Designing a nanobody against ThiS

The target is the sulfur carrier protein ThiS from a Chloroflexota bacterium: MTRLAMIALTVNGKPEHLEEGTLLMVYLGRRGLLGGRRIAIGYNGEVVHKDHWPDVTLRQSDVLDIVHMVGGG

The starting nanobody, numbered sequentially along its chain, is: QVQLQESGGGLEQAGDSLRLSCAASGLTLSTNHMGWFRQAPGKEREFVAYINSDGSRKYYTNSVKGRFTISRDNAKNTVYLQMNSLKPEDTAVYYCARVYLIDDDDYDDDDNYWGQGTQVTVSS

The two are predicted to dock like this:
Amino acid sequence: MTRLAMIALTVNGKPEHLEEGTLLMVYLGRRGLLGGRRIAIGYNGEVVHKDHWPDVTLRQSDVLDIVHMVGGG
Amino acid sequence: QVQLQESGGGLEQAGDSLRLSCAASGLTLSTNHMGWFRQAPGKEREFVAYINSDGSRKYYTNSVKGRFTISRDNAKNTVYLQMNSLKPEDTAVYYCARVYLIDDDDYDDDDNYWGQGTQVTVSS
Repeated sequence: MTRLAMIALTVNGKPEHLEEGTLLMVYLGRRGLLGGRRIAIGYNGEVVHKDHWPDVTLRQSDVLDIVHMVGGG
Repeated sequence: QVQLQESGGGLEQAGDSLRLSCAASGLTLSTNHMGWFRQAPGKEREFVAYINSDGSRKYYTNSVKGRFTISRDNAKNTVYLQMNSLKPEDTAVYYCARVYLIDDDDYDDDDNYWGQGTQVTVSS
């Protein structure tokens, strides 16, 4: 019996379901968030710096906050 | 018109504590996510701390985690940054600002207001 392995997580306070093993970078790419827009990532109570985004695999019960950053001034 | 006024900055020695305040007018903080940012001379403005509208979620940049605490007093329409164990590297102008989640439907770049900031200087 083949079944899709899914995880349930919270993104910006709302429930979301993703395939098990979804990388943060893949998710951000699907959302169109990698091109030019400045964002900050809160992941399970921690800020994940951009240098470490490729190291994150999203997991069951994760809490992800994607925050619009306003930089420069 | 939205105005944010930061206060509480000063000249401190390493190891000291300081509390910054951000008073808002024209903006109801209880329905808004807020953040603290800082800009050192010759550097880009960087994120320091975030608090969501009801205070249930807080995030900190790694260099201040364990030393700084963001809080809010919605009755006073004010956000605070408690800074403990100050280091010379914390020297910067500190700003508060409204923060939007990427999914916010009414995000408007023109709604992002910055005050003049408050200077924190930490000597070794």

All structures and binding outcomes here are computed predictions, not measurements.

1. What happens if the nanobody's CDR3 takes two mutations, V to Y at position 99 and I to W at position 102? V99 rests on the target's V67, while I102 contacts L33, I39, I66 and H68 and pairs its backbone with I66. The variant is less likely to bind, by the model, and the starting design remains the best design so far. No reliable complex emerges, perhaps because one or both rings are too bulky.

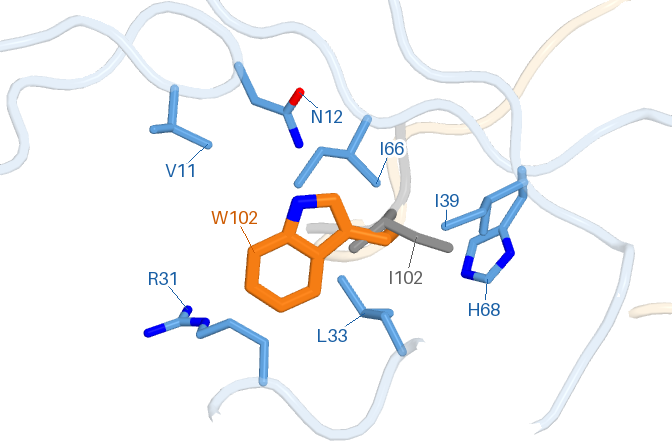
I to W at position 102 near the target's L33, I66 and H68, with the old side chain gray, the new one orange and target residues blue. Here and below, any dashes link polar atoms that lie close in one sampled model; only those that persist from model to model count as bonds in the text.

2. How does CDR2 respond to R to K at position 57 and Y to R at position 59? R57 forms a salt bridge with the target's D65; Y59 hydrogen-bonds to D65 and lies against G42, G45, E46 and V47. Predicted affinity is lower. The model cannot place this variant with confidence, so offering positive charge to these acidic residues seems insufficient.

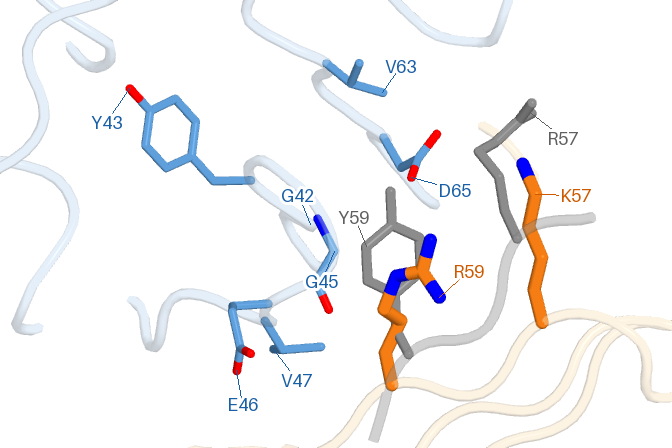
Y to R at position 59 and R to K at position 57, beside the target's E46 and D65.

3. What about Y to P at position 100 with Y to K at position 107, both in CDR3? Y100 makes a backbone hydrogen bond with the target's H68, which Y107 both touches and hydrogen-bonds to. The pair is predicted to be damaging, and no dependable pose results. Proline lacks an amide hydrogen and could disrupt backbone pairing, though losing the ring at 107 may matter too.

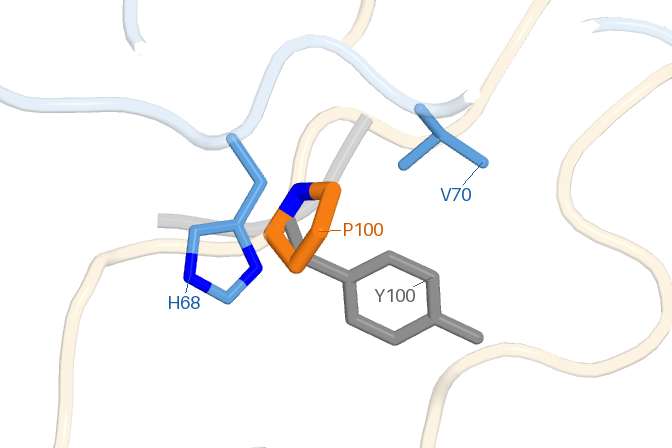
Y to P at position 100, with the target's H68 and V70.

4. What does I to Q at position 102 do alone? The isoleucine sits among the target's L33, I39, I66 and H68. This variant is predicted to bind more weakly. Its placement is uncertain, and the likely reason is that a polar amide gives up water on entering this largely hydrophobic patch and gets little in return.

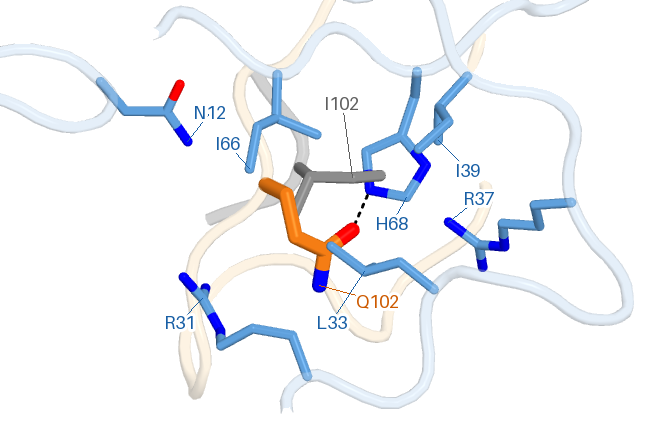
I to Q at position 102, near the target's L33, I39 and I66.

5. Where do R to W at position 57 and K to D at position 58 lead? In CDR2, R57 pairs with the target's D65, and K58 only grazes G45. The mutations are predicted to destabilize the complex. No convincing pose is found; removing the salt bridge and adding an acid near an acidic surface are both plausible causes.

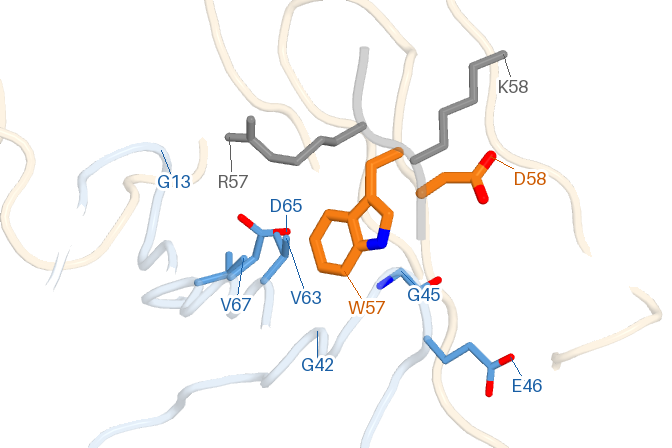
R to W at position 57 and K to D at position 58, near the target's G45, E46 and D65.

6. What follows from Y to T at position 59 and N to F at position 112? Y59 spans the target's G42, G45 to V47 and D65, while N112 in CDR3 touches V70. The pair is predicted to be tolerated, with little change, and is not kept. T59 retains G45 to V47 but loses G42 and D65, and F112 stays on V70. The nanobody's Y60 gains backbone hydrogen bonds with G45 and V47, and its I102 reaches V67, which may offset the losses.

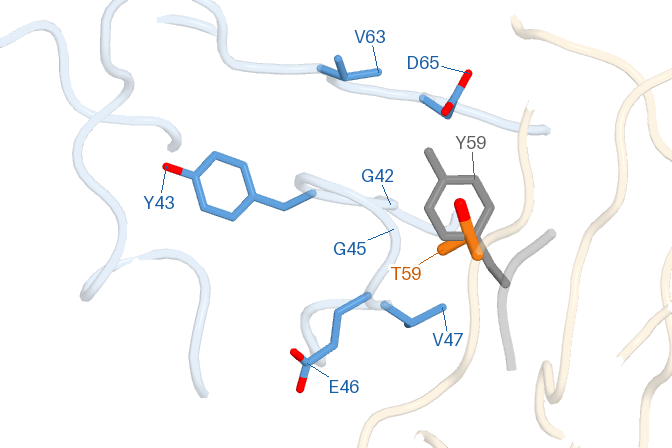
Y to T at position 59, beside the target's G45, E46, V47 and D65.

7. How do Y to T at position 100 and I to E at position 102 fare? The old residues pair their backbones with the target's H68 and I66, respectively, and I102 also leans on L33 and I39. By the model, binding is less likely. There is no trustworthy pose to inspect. A charge in the hydrophobic patch is a reasonable suspect, given the glutamine result, but threonine may contribute.

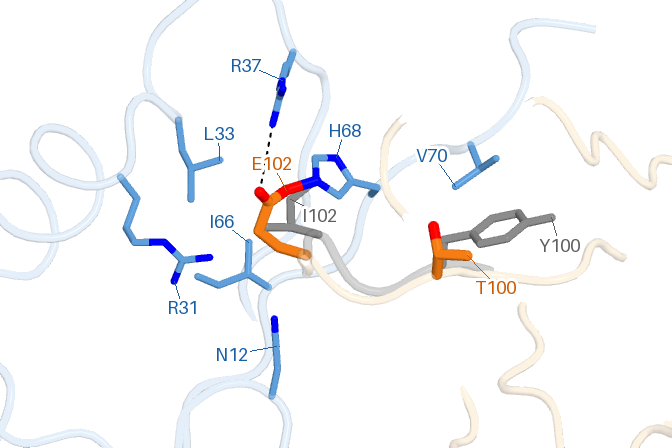
I to E at position 102 and Y to T at position 100, near the target's L33, I66 and H68.

8. What comes of Y to L at position 59 with L to Q at position 101? Y59 covers the target's G42 and G45 to V47 and hydrogen-bonds to D65; L101 in CDR3 touches N12. Predicted affinity is much higher, and this becomes the best design so far. L59 touches G42, G45 and D65 without the hydrogen bond, and Q101 stays against N12. The nanobody's K65 gains a hydrogen bond to the target's G45 backbone, while I102 leaves I39. A polar neighbor may suit N12, but the contacts do not explain so large a gain, and neither mutation is isolated.

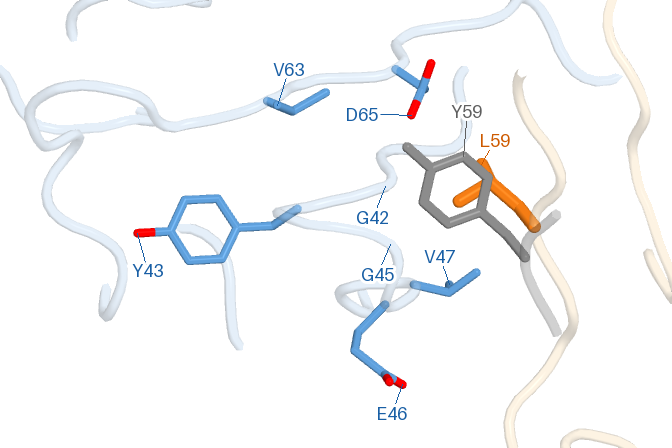
Y to L at position 59, with the target's G42, G45 and D65.

9. What do Y to L at position 100 and D to E at position 109 do in CDR3? Y100 now lies against the target's H68 as well as pairing with its backbone; D109 has no lasting target contact. The variant is predicted to bind more weakly and is dropped. L100 keeps the backbone bond but loses the packing, a possible cause, and E109 stays clear of the target. A new salt bridge from the nanobody's E44 to the target's R38 apparently does not compensate.

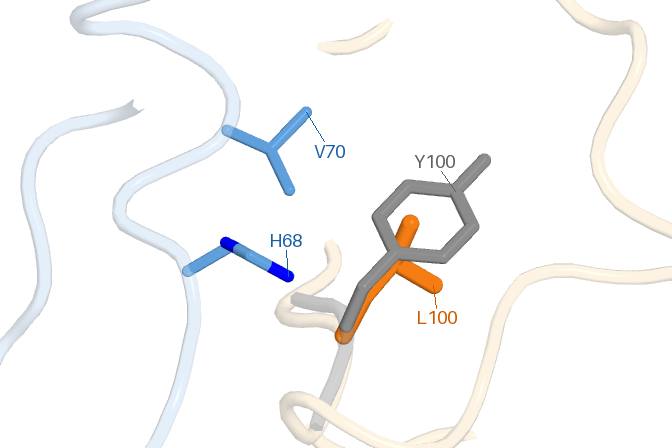
Y to L at position 100, next to the target's H68 and V70.

10. And what of I to V at position 102 with D to E at position 111? In this design I102 touches the target's L33, I66, V67 and H68, while D111 in CDR3 makes no consistent contact. The pair is predicted to be advantageous, and both mutations carry forward. V102 keeps those contacts and the backbone bond to I66, E111 remains unengaged, and the E44 bridge to the target's R38 appears again. A smaller branched side chain may fit more easily, though either mutation could be responsible.

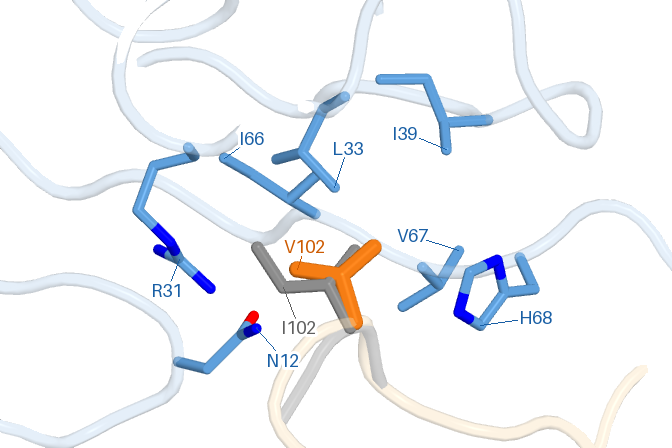
I to V at position 102, among the target's L33, I66, V67 and H68.

11. What happens with L to Y at position 59 and Q to K at position 101? L59 rests on the target's G42 and G45, and Q101 on N12. The variant is far less likely to bind, by the model, and is set aside without a credible pose. Since the starting design accommodates Y59, suspicion falls on lysine, whose charge may be unwelcome beside N12.

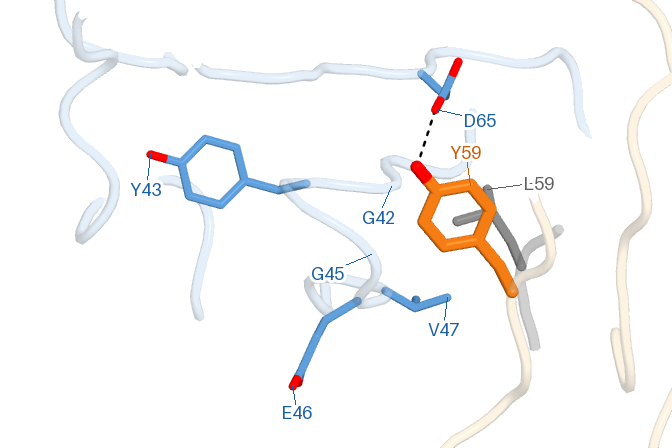
L to Y at position 59, near the target's G42, G45 and D65.

12. How does CDR2 take Y to R at position 50 and R to Y at position 57? Y50 lies on the target's V67, and R57 forms the salt bridge with D65. Predicted affinity falls sharply, and the model settles on no clear arrangement. The swap would put a charge against valine and take one away from aspartate, either of which could hurt.

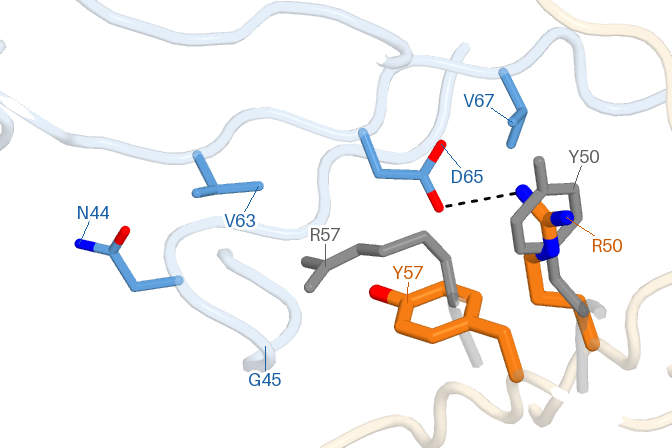
R to Y at position 57 and Y to R at position 50, with the target's D65 and V67.

13. What if L to Y at position 59 comes with Q to T at position 101? Again, L59 starts on the target's G42 and G45, and Q101 on N12. This variant is predicted to bind more tightly and becomes the best design so far. Y59 hydrogen-bonds to D65 and the G42 backbone and reaches E46, while T101 touches N12. The nanobody gives up the E44 bridge, F47's contact with M69 and V102's with V67. Only position 101 differs from variant 11, so the model clearly prefers threonine to lysine there, perhaps for being small and neutral.

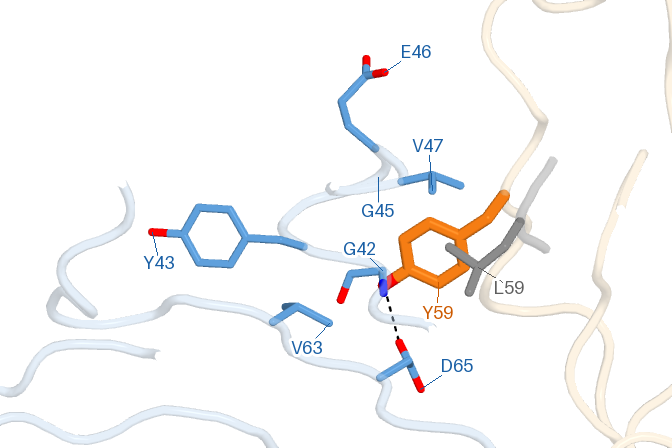
L to Y at position 59, beside the target's G42, G45, E46 and D65.

14. What is the effect of V to Q at position 102? V102 contacts the target's L33, I66 and H68 and pairs with the I66 backbone. The mutation is predicted to destabilize the complex severely and is discarded. As in variant 4, glutamine alone leaves no reliable pose, strengthening the inference that this site needs a nonpolar side chain.

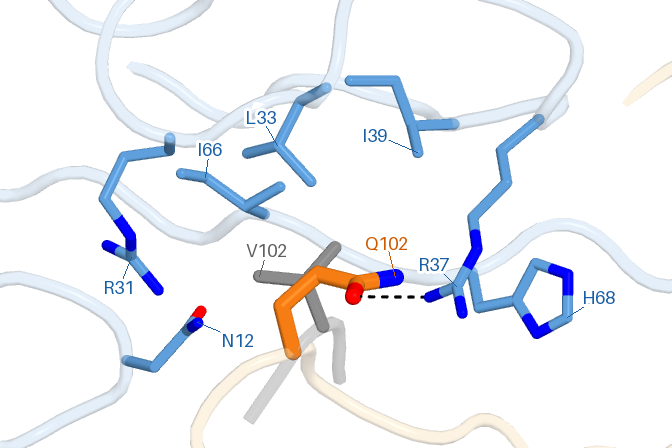
V to Q at position 102, near the target's L33, I66 and H68.

15. What about Y to G at position 59 with Y to S at position 100? Y59 hydrogen-bonds to the target's G42 and D65, and Y100 pairs with the H68 backbone. Together the mutations are predicted to be very damaging. The pose becomes uncertain, possibly because removing both rings costs packing surface and glycine loosens the backbone.

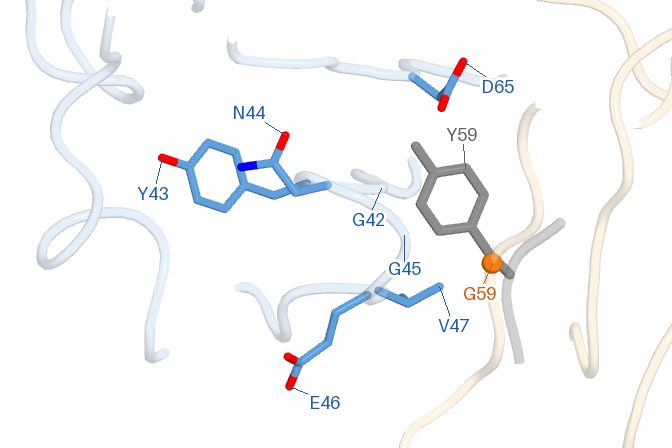
Y to G at position 59, with the target's G42, G45, E46 and D65.

16. How do Y to F at position 59 and R to G at position 98 compare? Y59 has its hydrogen bonds to the target's G42 and D65, while R98 in CDR3 just brushes V70. Predicted binding is much weaker. F59 lies against I41, G42, G45, V47 and D65 without those bonds, G98 still skims V70, and the nanobody's Y60 gains backbone pairing with V47. The missing hydroxyl may matter, but leucine did well without one, so glycine may instead be unsettling CDR3.

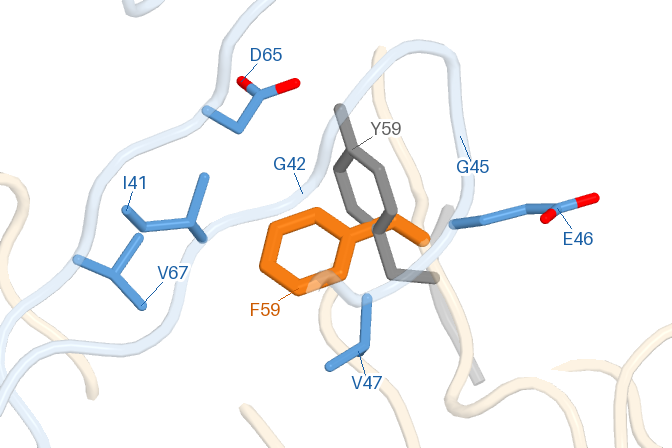
Y to F at position 59, near the target's I41, G42, V47 and D65.

17. What does Y to H at position 59 do alone? The tyrosine touches the target's G42, G45, E46 and D65, hydrogen-bonding to G42 and D65. The mutation is predicted to stabilize the complex and is kept. H59 retains the D65 bond and trades the G42 bond for ones to the Y43 and G45 backbones. The nanobody's F47, Y50 and R57 gain contacts with the target's A40, D65 and V63, respectively, although its K65 loses a salt bridge to E46. The compact polar ring probably fits this backbone-lined site better.

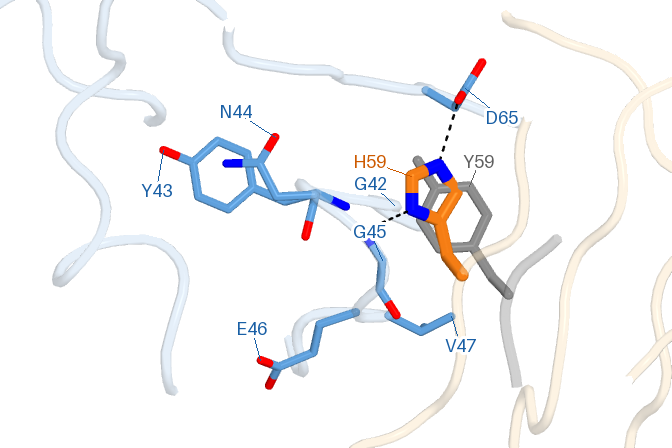
Y to H at position 59, among the target's G42, Y43, G45 and D65.

18. What results from A to F at position 97 and Y to E at position 107? In CDR3, A97 scarcely reaches the target's V70, while Y107 lies against R37 and H68. Predicted affinity is far lower, and the variant, which yields no confident complex, is dropped. Phenylalanine may crowd the base of the loop, or glutamate may be a poor replacement for the ring's packing despite the nearby arginine.

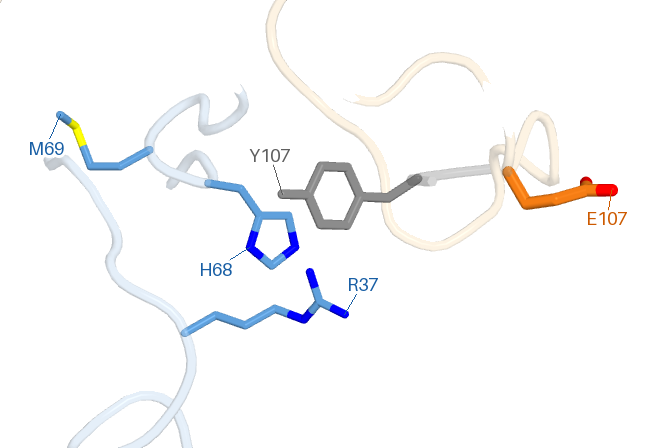
Y to E at position 107, overlaid on the earlier design's pose, with the target's R37, H68 and M69.

The best design overall is variant 17, which is predicted to bind far more tightly than the start and has a confidently modelled interface. It carries H59, T101, V102 and E111: QVQLQESGGGLEQAGDSLRLSCAASGLTLSTNHMGWFRQAPGKEREFVAYINSDGSRKHYTNSVKGRFTISRDNAKNTVYLQMNSLKPEDTAVYYCARVYTVDDDDYDDDENYWGQGTQVTVSS

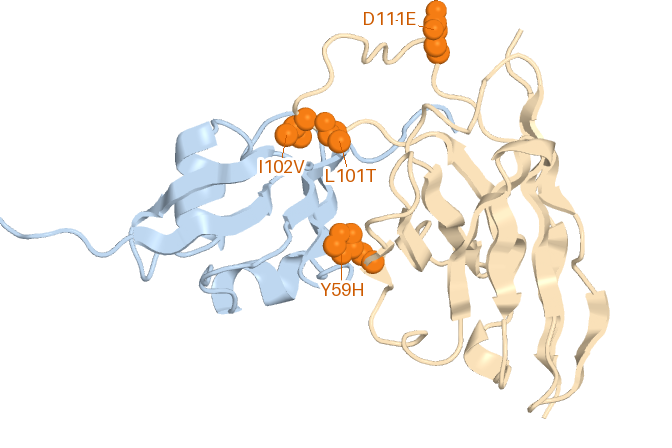
The whole final complex, with the target pale blue, the nanobody pale orange and side chains that differ from the start as orange spheres.

What does ThiS want from a binder? The predictions favor CDR3 backbone pairing with the target's I66 and H68, through positions 102 and 100. Position 102 suits valine or isoleucine against L33 and I66, and position 101 a neutral polar residue beside N12. The nanobody's D103 bridges to the target's R31, and its F37, N112 and W114 surround V70.

In CDR2, the predictions favor histidine at 59, hydrogen-bonded to the target's D65 and nearby backbone, although tyrosine and leucine also serve. Alongside it, the nanobody's R57 pairs with D65, Y50 covers V67, and Y60 pairs with the G45 and V47 backbones.

The clearest things to avoid are glutamine at 102 and lysine at 101. Tryptophan or glutamate at 102, and replacements for Y50, R57, Y100 or Y107, also accompany weaker predicted binding, but only in paired mutations, so those warnings are less certain.